The target is a bacterial bAvd-like domain-containing protein.

Target sequence: MSYKNSSSKSDHTHTHARAHTHTDSIFDIPIFAKLYEFYKNLSVYILSFPKIKRYTIGQKLDKTTLEIFKNIISAAYISGEQKLPAIEKAITNVNFLKILIRLAKDTKALDNKKYILLEQDLQEIGRMLGGWKKSVSKEGTF

Starting minibinder sequence: DDELAVMLIIVAYFRAHYLRGIRRDRNRITREFMLFLADRLRREFGGELDDREQRAIDEIRRILES

In silico complex, binder last:
Amino acid sequence: MSYKNSSSKSDHTHTHARAHTHTDSIFDIPIFAKLYEFYKNLSVYILSFPKIKRYTIGQKLDKTTLEIFKNIISAAYISGEQKLPAIEKAITNVNFLKILIRLAKDTKALDNKKYILLEQDLQEIGRMLGGWKKSVSKEGTF
Amino acid sequence: DDELAVMLIIVAYFRAHYLRGIRRDRNRITREFMLFLADRLRREFGGELDDREQRAIDEIRRILES
């Protein structure tokens, strides 16, 4: 099932995180696939940044995105409420990325069209993380 | 190293989907990204890659350059 086709809008419910409870592989987690697509596009865009910006804001964008991958991978393999700190770190890092891509646009390292595409991806990733956090929080209150 | 581990997982993700045929459509962005990632892994972490990891990276280049 493709993220973009299958439920363009029908079942990209906040519950993608719940589907992960049945898989042995990070590769089947929908948020991983979405973050992979985001990182793919971001990495290619950074190659076109002016050199100084590649080594400053570009490196920060790259490192922060890899940290989100780490947070998601950790949360996928941890059981129970201990997932919450990893998910919350991922949410914080996504919010920081939103600030950084806006800065990249405002300083002209990233054109407006590319900014819009990245921002849309971060909004969707944020929704998936929010749904995951909510799901884990309900289980942790028991 | 956390960055190395994450990038190797991304490589494994691409390979797994390629082998399943799920990602039969190669677009320019995917090609550019995976080649960039492969080059970065060799350049920044070449001395830390074991033989299996090196072969996986070489396979990425073969898939995308064919």

All structures and outcomes here are computed, so calling a binder stronger or weaker reports a prediction about its interface, not a measurement.

## Design 1

Q: What happens when the starting binder takes F to L at position 14 and F to V at position 33?

A: It is expected to be a much weaker binder. In the starting design, F14 in the binder's first helix only grazes the target's Y36, while F33 in the second helix rests against the target's Y36, Y39, K40 and S43. The variant cannot be placed reliably on the target. Valine probably leaves much of the ring's space empty, though either mutation could contribute.

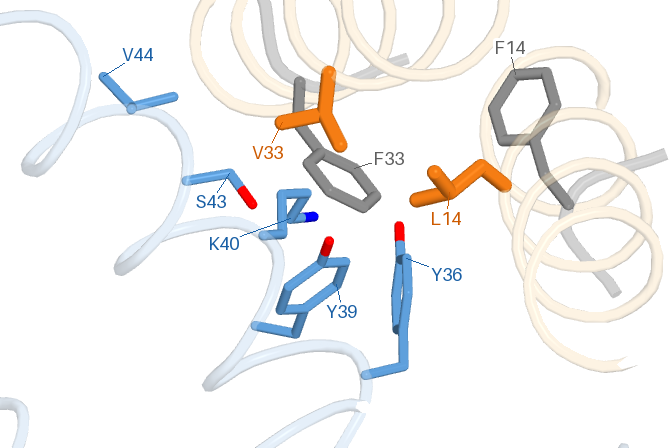
F33V and F14L near the target's Y36, Y39, K40, S43 and V44, with old side chains gray, new ones orange and target residues blue. Dashes in these pictures mark polar contacts in a single prediction; the discussion ignores those that don't recur across predictions.

## Design 2

Q: How does the starting binder fare with D to E at position 2 and A to L at position 12?

A: The predicted effect is negative. E2 keeps the salt bridge that D2 makes with the target's K70, but L12 meets the target's H20, whereas A12 touches its F27. The binder shifts, bringing its R23 into a salt bridge with the target's E37 and its I29 against the target's V44. Leucine may be too bulky for the original fit. Both mutations are dropped.

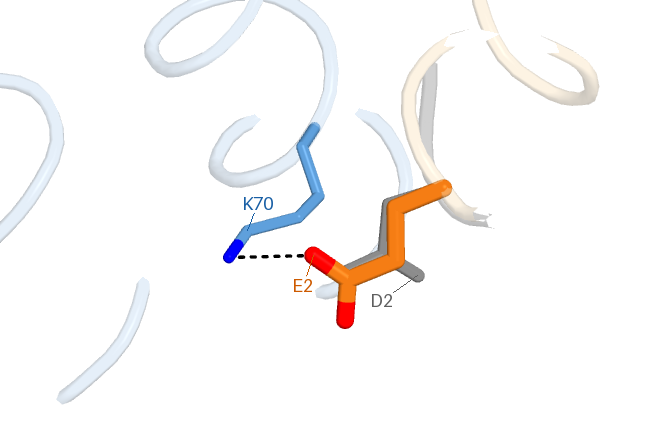
D2E beside the target's K70, with the old binder laid onto the new pose.

## Design 3

Q: What follows from F to Y at position 14 together with F to L at position 33?

A: A far weaker binder is expected, with no dependable placement. Tyrosine adds a hydroxyl at the fringe of the interface. Leucine keeps position 33 hydrophobic, but may not cover the surface around the target's Y36 and Y39 as a flat ring does.

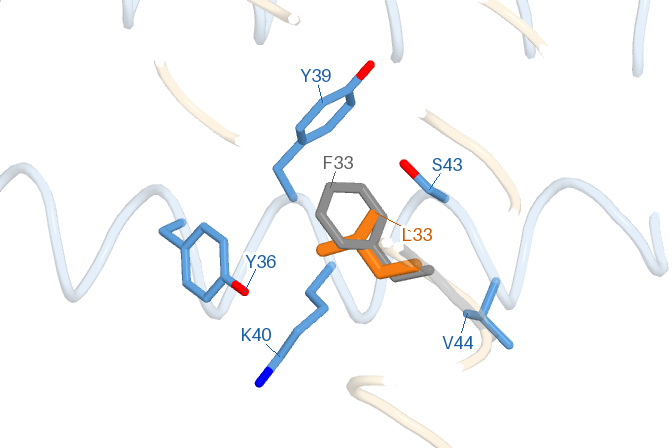
F33L overlaid on the earlier pose, near the target's Y36, Y39, K40, S43 and V44.

## Design 4

Q: What is the effect of Y to Q at position 13 and R to L at position 40?

A: The predicted effect is strongly negative. The binder's Y13 lies among the target's F27, F32, A33 and Y36, and its R40, in the second helix, forms a salt bridge with the target's D62. The variant's position is uncertain. Losing the ring from an aromatic cluster, the charge pair, or both could explain this.

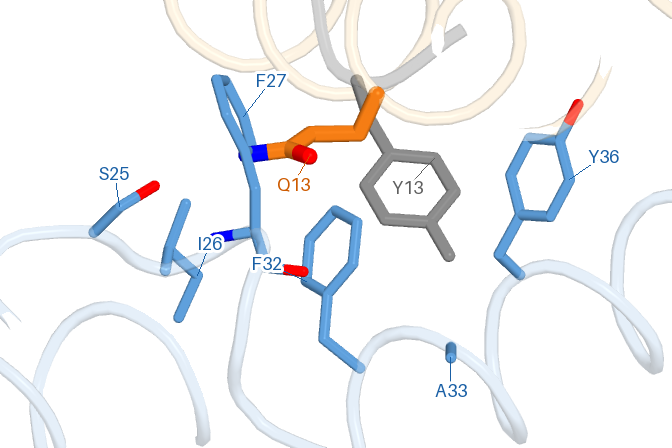
Y13Q overlaid on the earlier pose, with the target's S25, I26, F27, F32, A33 and Y36.

## Design 5

Q: How do R to M at position 23 and F to Y at position 33 affect the starting binder?

A: It is expected to become much weaker. R23, in a binder loop, has no lasting contact, while M23 reaches the target's Y36. Y33 keeps the target's Y39, K40 and S43 but loses Y36, and the target's V44 trades the binder's E32 for I29. The added hydroxyl may unsettle the ring, although these modest changes do not clearly explain so large a drop.

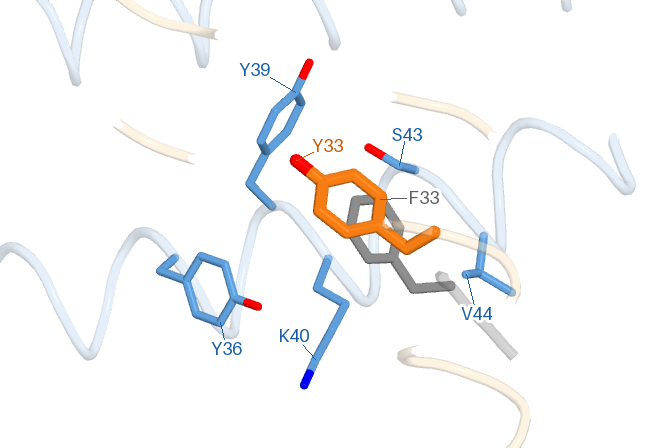
F33Y with the target's Y36, Y39, K40, S43 and V44.

## Design 6

Q: What comes of A to G at position 12 and F to M at position 36 of the binder?

A: The predicted effect is large and negative, and no trustworthy arrangement emerges. A12 offers a methyl group to the target's F27, and the binder's F36 leans on the target's S43 and L47. Glycine removes that methyl and tends to loosen helices, while methionine replaces a rigid ring with a flexible chain. Either could be costly.

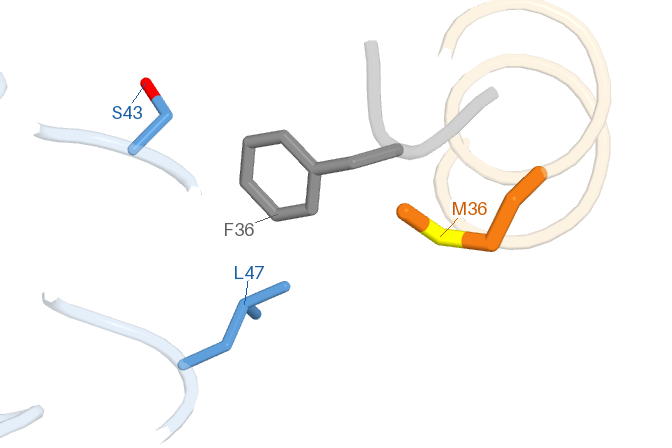
F36M overlaid on the earlier pose, beside the target's S43 and L47.

## Design 7

Q: What if E to L at position 3 accompanies F to V at position 33?

A: This is expected to be a far weaker binder. E3, early in the first helix, touches the target's L66. Leucine might seem a good match there, yet the variant finds no reliable placement. F to V is shared with design 1, which casts suspicion on the missing ring without isolating it.

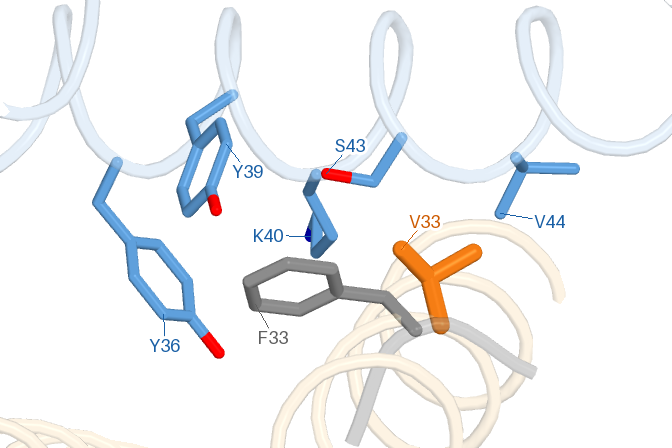
F33V overlaid on the earlier pose, among the target's Y36, Y39, K40, S43 and V44.

## Design 8

Q: How does the starting binder respond to Y to E at position 18 and E to D at position 53?

A: A stronger binder is expected. Y18, in the first helix, has no steady partner, whereas E18 touches and hydrogen-bonds to the target's Y36 and forms a salt bridge with its K40. The binder's H17 also gains the target's F27. These contacts seem to outweigh like charges drawing close: binder E18 to target E37, and binder E3 to target D62.

Position 53, in the third helix, stays clear of the target, so E18 is the likelier cause, though it is not tested alone. Both mutations carry forward into the best design so far.

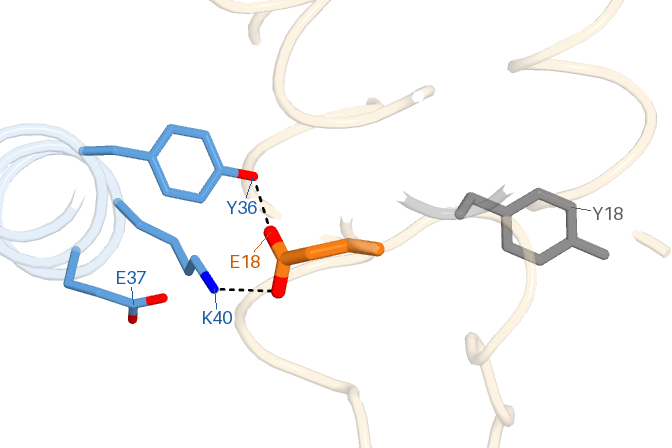
Y18E with the target's Y36, E37 and K40.

## Design 9

Q: What do I to V at position 10 and Y to Q at position 13 do to the best design so far?

A: Their predicted effect is sharply negative, leaving the binder's placement unresolved. I10 nestles against the target's Y36, Y39 and F69, next to the aromatic cluster around the binder's Y13. Shortening one side chain and removing the other's ring probably hollows out this hydrophobic contact.

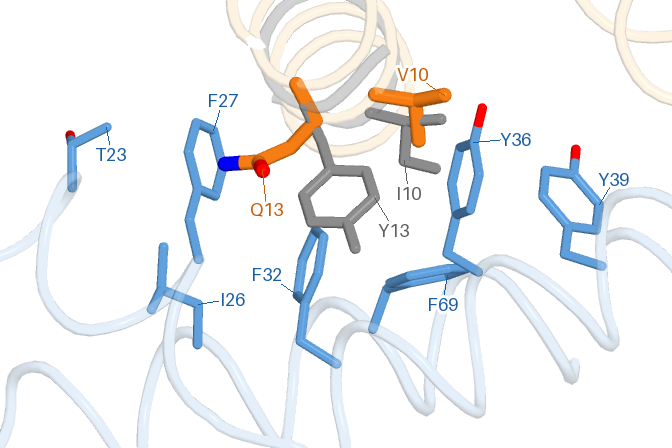
Y13Q and I10V overlaid on the earlier pose, with the target's T23, I26, F27, F32, Y36, Y39 and F69.

## Design 10

Q: What results from T to S at position 30 and A to I at position 56?

A: The predicted effect is positive. S30, in the second helix, keeps the hydrogen bond that T30 makes to the target's K40, while giving up the nonpolar contact with it. Position 56, in the third helix, has no steady target contact before or after. The contacts do not explain the gain. Both mutations join E18 and D53 in the best design so far.

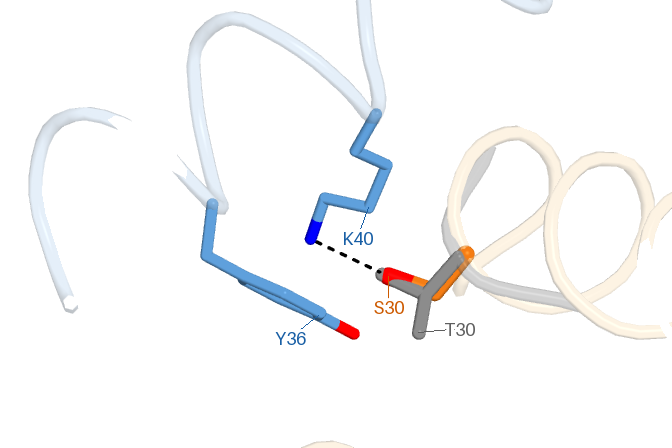
T30S beside the target's Y36 and K40.

## Design 11

Q: How does the best design so far fare with A to M at position 5 and A to Q at position 16?

A: Predicted binding is about unchanged. Both sites are in the first helix. Position 5 stays out of contact, Q16 touches the target's F27 as A16 does, and the binder's I9 also reaches F27. There seems to be room for these longer side chains, but neither is kept.

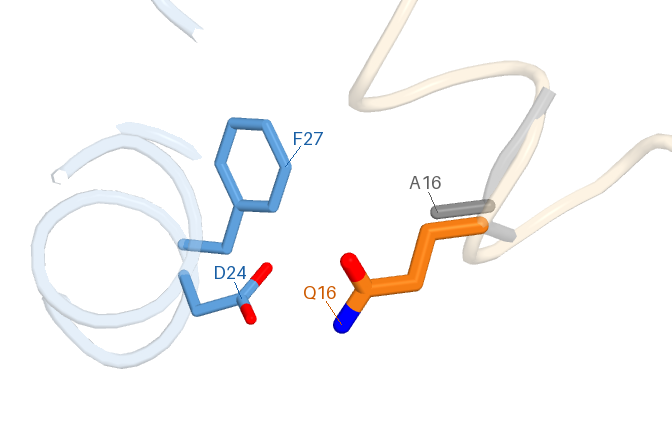
A16Q near the target's D24 and F27.

## Design 12

Q: What is the outcome of G to R at position 21 and F to H at position 33?

A: The result is expected to be a much weaker binder, with no well-defined placement. G21 has no steady target contact, though replacing it could alter the end of the first helix. Histidine is smaller and more polar than phenylalanine, and may be a poor partner for the target's Y36 and Y39.

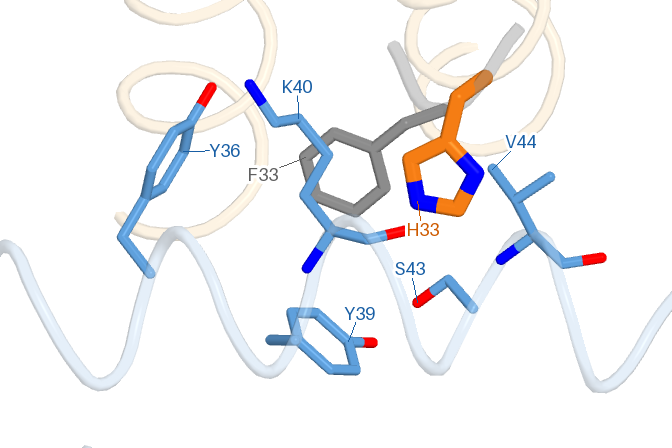
F33H overlaid on the earlier pose, with the target's Y36, Y39, K40, S43 and V44.

## Design 13

Q: What happens with E to R at position 3 and A to F at position 16?

A: The predicted effect is strongly negative. In the best design so far, E3 touches the target's L66 and forms a salt bridge with its K63, despite the target's D62 nearby. The variant cannot be positioned with confidence. Arginine may repel K63, and a rigid ring at position 16 may crowd the target's F27 where flexible glutamine fits.

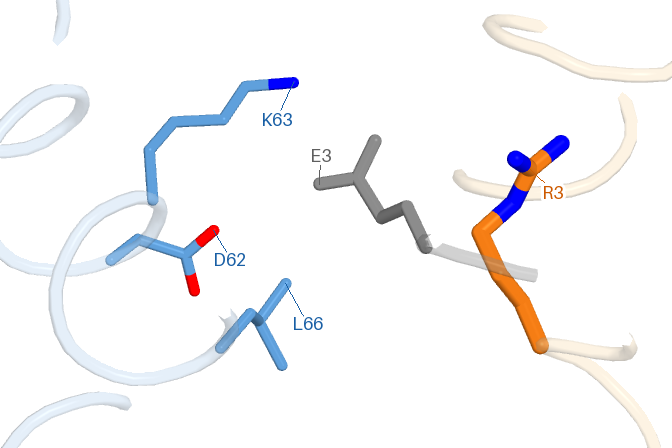
E3R overlaid on the earlier pose, near the target's D62, K63 and L66.

## Design 14

Q: How do I to Y at position 10 and E to N at position 32 turn out?

A: A far weaker binder is expected, and its placement is unclear. Tyrosine may overfill the space I10 occupies among the target's Y36, Y39 and F69. In the second helix, E32 lies along the target's V44 and L47, which the shorter asparagine may not reach.

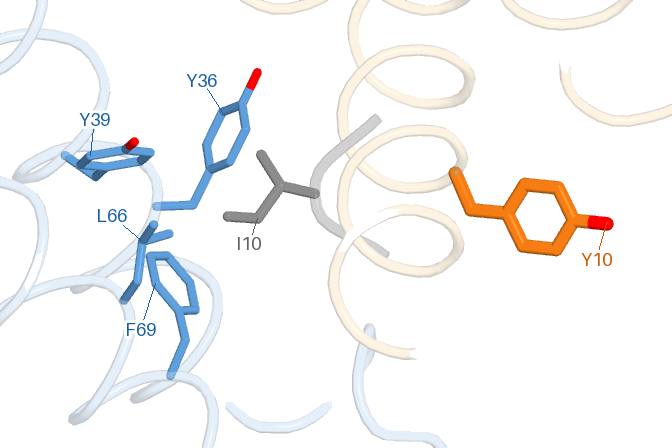
I10Y overlaid on the earlier pose, with the target's Y36, Y39, L66 and F69.

## Design 15

Q: What do E to W at position 32 and R to W at position 40 produce?

A: They have a large negative predicted effect, with no settled arrangement on the target. The binder's R40 hydrogen-bonds to the target's Y39 and pairs with its D62, although close to its positive K63. Tryptophan, like leucine earlier, cannot make that salt bridge. A bulky ring at position 32 may also crowd the target's V44 and L47.

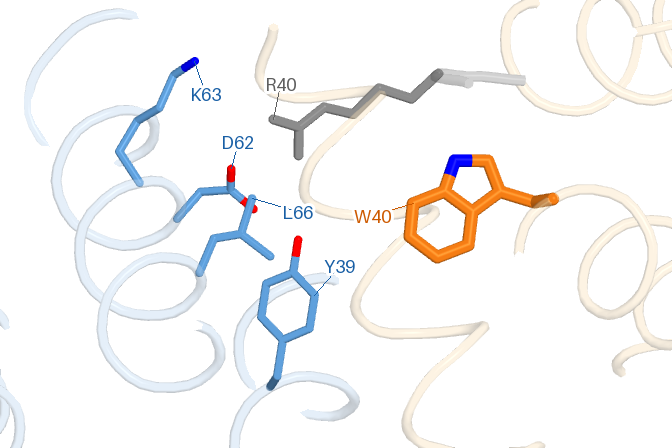
R40W overlaid on the earlier pose, beside the target's Y39, D62, K63 and L66.

## Design 16

Q: What follows from E to K at position 3 and E to K at position 18?

A: The variant is expected to be a much weaker binder and cannot be placed reliably. The binder's E3 and E18 pair with the target's K63 and K40, respectively. Reversing both charges plausibly turns attraction into repulsion, despite the target's acidic D62 and E37 nearby.

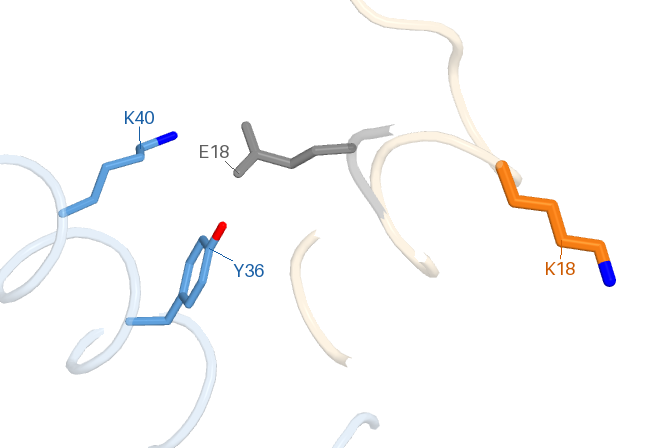
E18K overlaid on the earlier pose, near the target's Y36 and K40.

## Design 17

Q: What is the effect of E to D at position 3 and Y to H at position 13?

A: It is predicted to be strongly negative. D3 keeps the salt bridge to the target's K63 and adds one to K70, but loses L66 and sits near the target's acidic E67 instead of D62. H13 retains the target's F27, F32 and Y36 but loses A33, while the binder's F36 regains the target's S43. Reduced nonpolar contact from the smaller side chains may outweigh these gains.

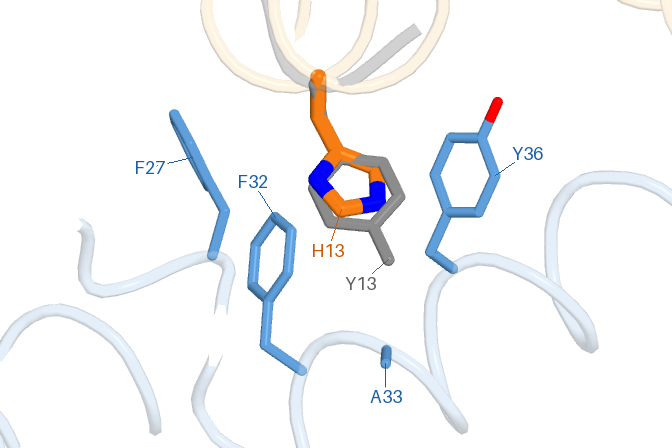
Y13H among the target's F27, F32, A33 and Y36.

## Design 18

Q: How does the binder fare with E to R at position 18 and S to A at position 30?

A: It is expected to be far weaker, with no dependable placement. The binder's E18 and S30 both engage the target's K40. Arginine brings a like charge to that lysine and alanine lacks serine's hydroxyl, so K40 probably loses both polar partners.

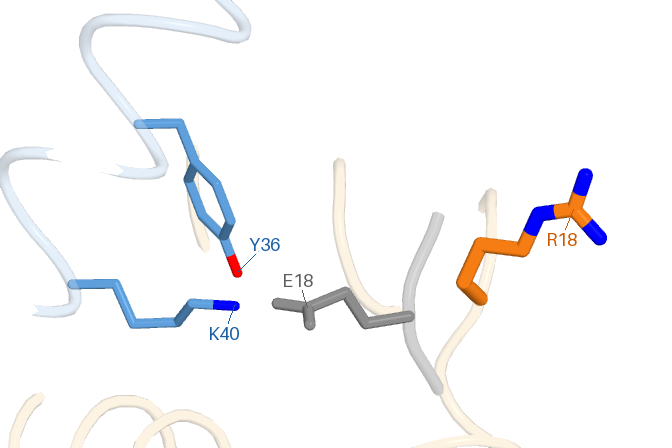
E18R overlaid on the earlier pose, beside the target's Y36 and K40.

## Design 19

Q: What comes of E to Q at position 3 and M to W at position 7?

A: The predicted effect is large and negative, and the binder's position is uncertain. E3 and M7 sit a helical turn apart, both against the target's L66. Glutamine keeps glutamate's length but lacks the charge to pair with the target's K63, and tryptophan may be too wide beside L66. Their shares cannot be separated.

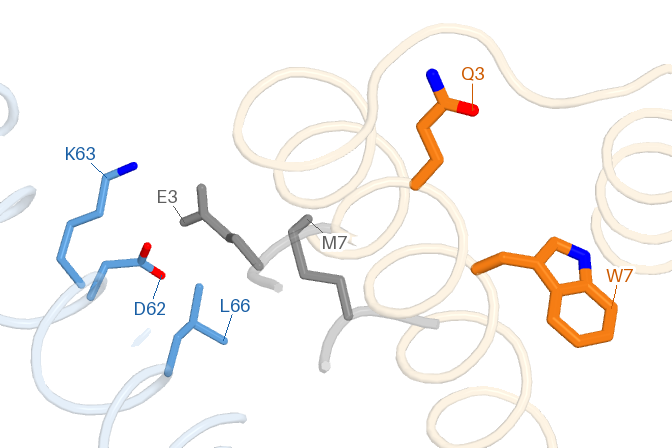
E3Q and M7W overlaid on the earlier pose, with the target's D62, K63 and L66.

## The best design and what the target wants

Design 10 is the best overall, carrying Y to E at position 18, T to S at position 30, E to D at position 53 and A to I at position 56. It is expected to be a much stronger binder than the starting design, and its interface is predicted with confidence.

Final sequence: DDELAVMLIIVAYFRAHELRGIRRDRNRISREFMLFLADRLRREFGGELDDRDQRIIDEIRRILES

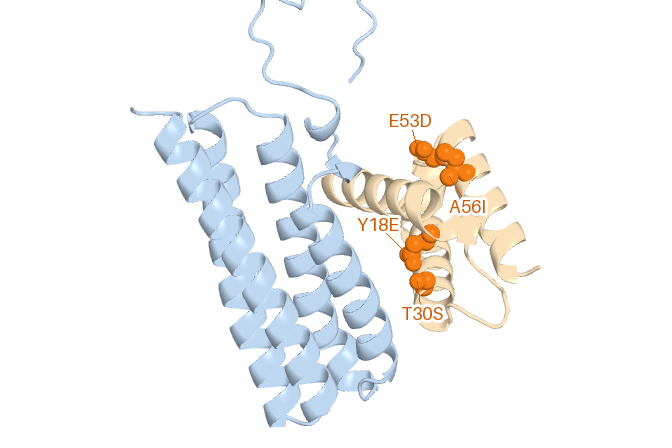
The whole final complex, with the target pale blue, the binder pale orange and side chains that differ from the start as orange spheres.

The predictions favor a closely fitted hydrophobic center on the binder's first two helices. Binder Y13 supplies a large ring for the target's F27, F32, A33 and Y36, and binder F33 a nonpolar ring for its Y36, Y39, K40 and S43. Medium-sized I10 fits the target's Y36, Y39 and F69. Around them, binder V6, M7, I9, A12, I29 and F36 extend the nonpolar surface.

At the edges, the predictions favor complementary polar groups. The target's K40 takes glutamate at binder position 18 and a small hydroxyl side chain at 30. Binder D2, E3 and R40 pair with the target's K70, K63 and D62, respectively, and E3 is also long enough to touch the target's L66.

The predictions argue against replacing binder F33 or Y13, resizing I10 or A12, altering E3, making position 18 positive, removing the charge at 40, and putting bulky rings at 7, 16 or 32. Because every mutation comes with a partner, these preferences are inferences, best supported at positions 3, 13 and 33, where different substitutions repeatedly accompany much weaker predicted binding.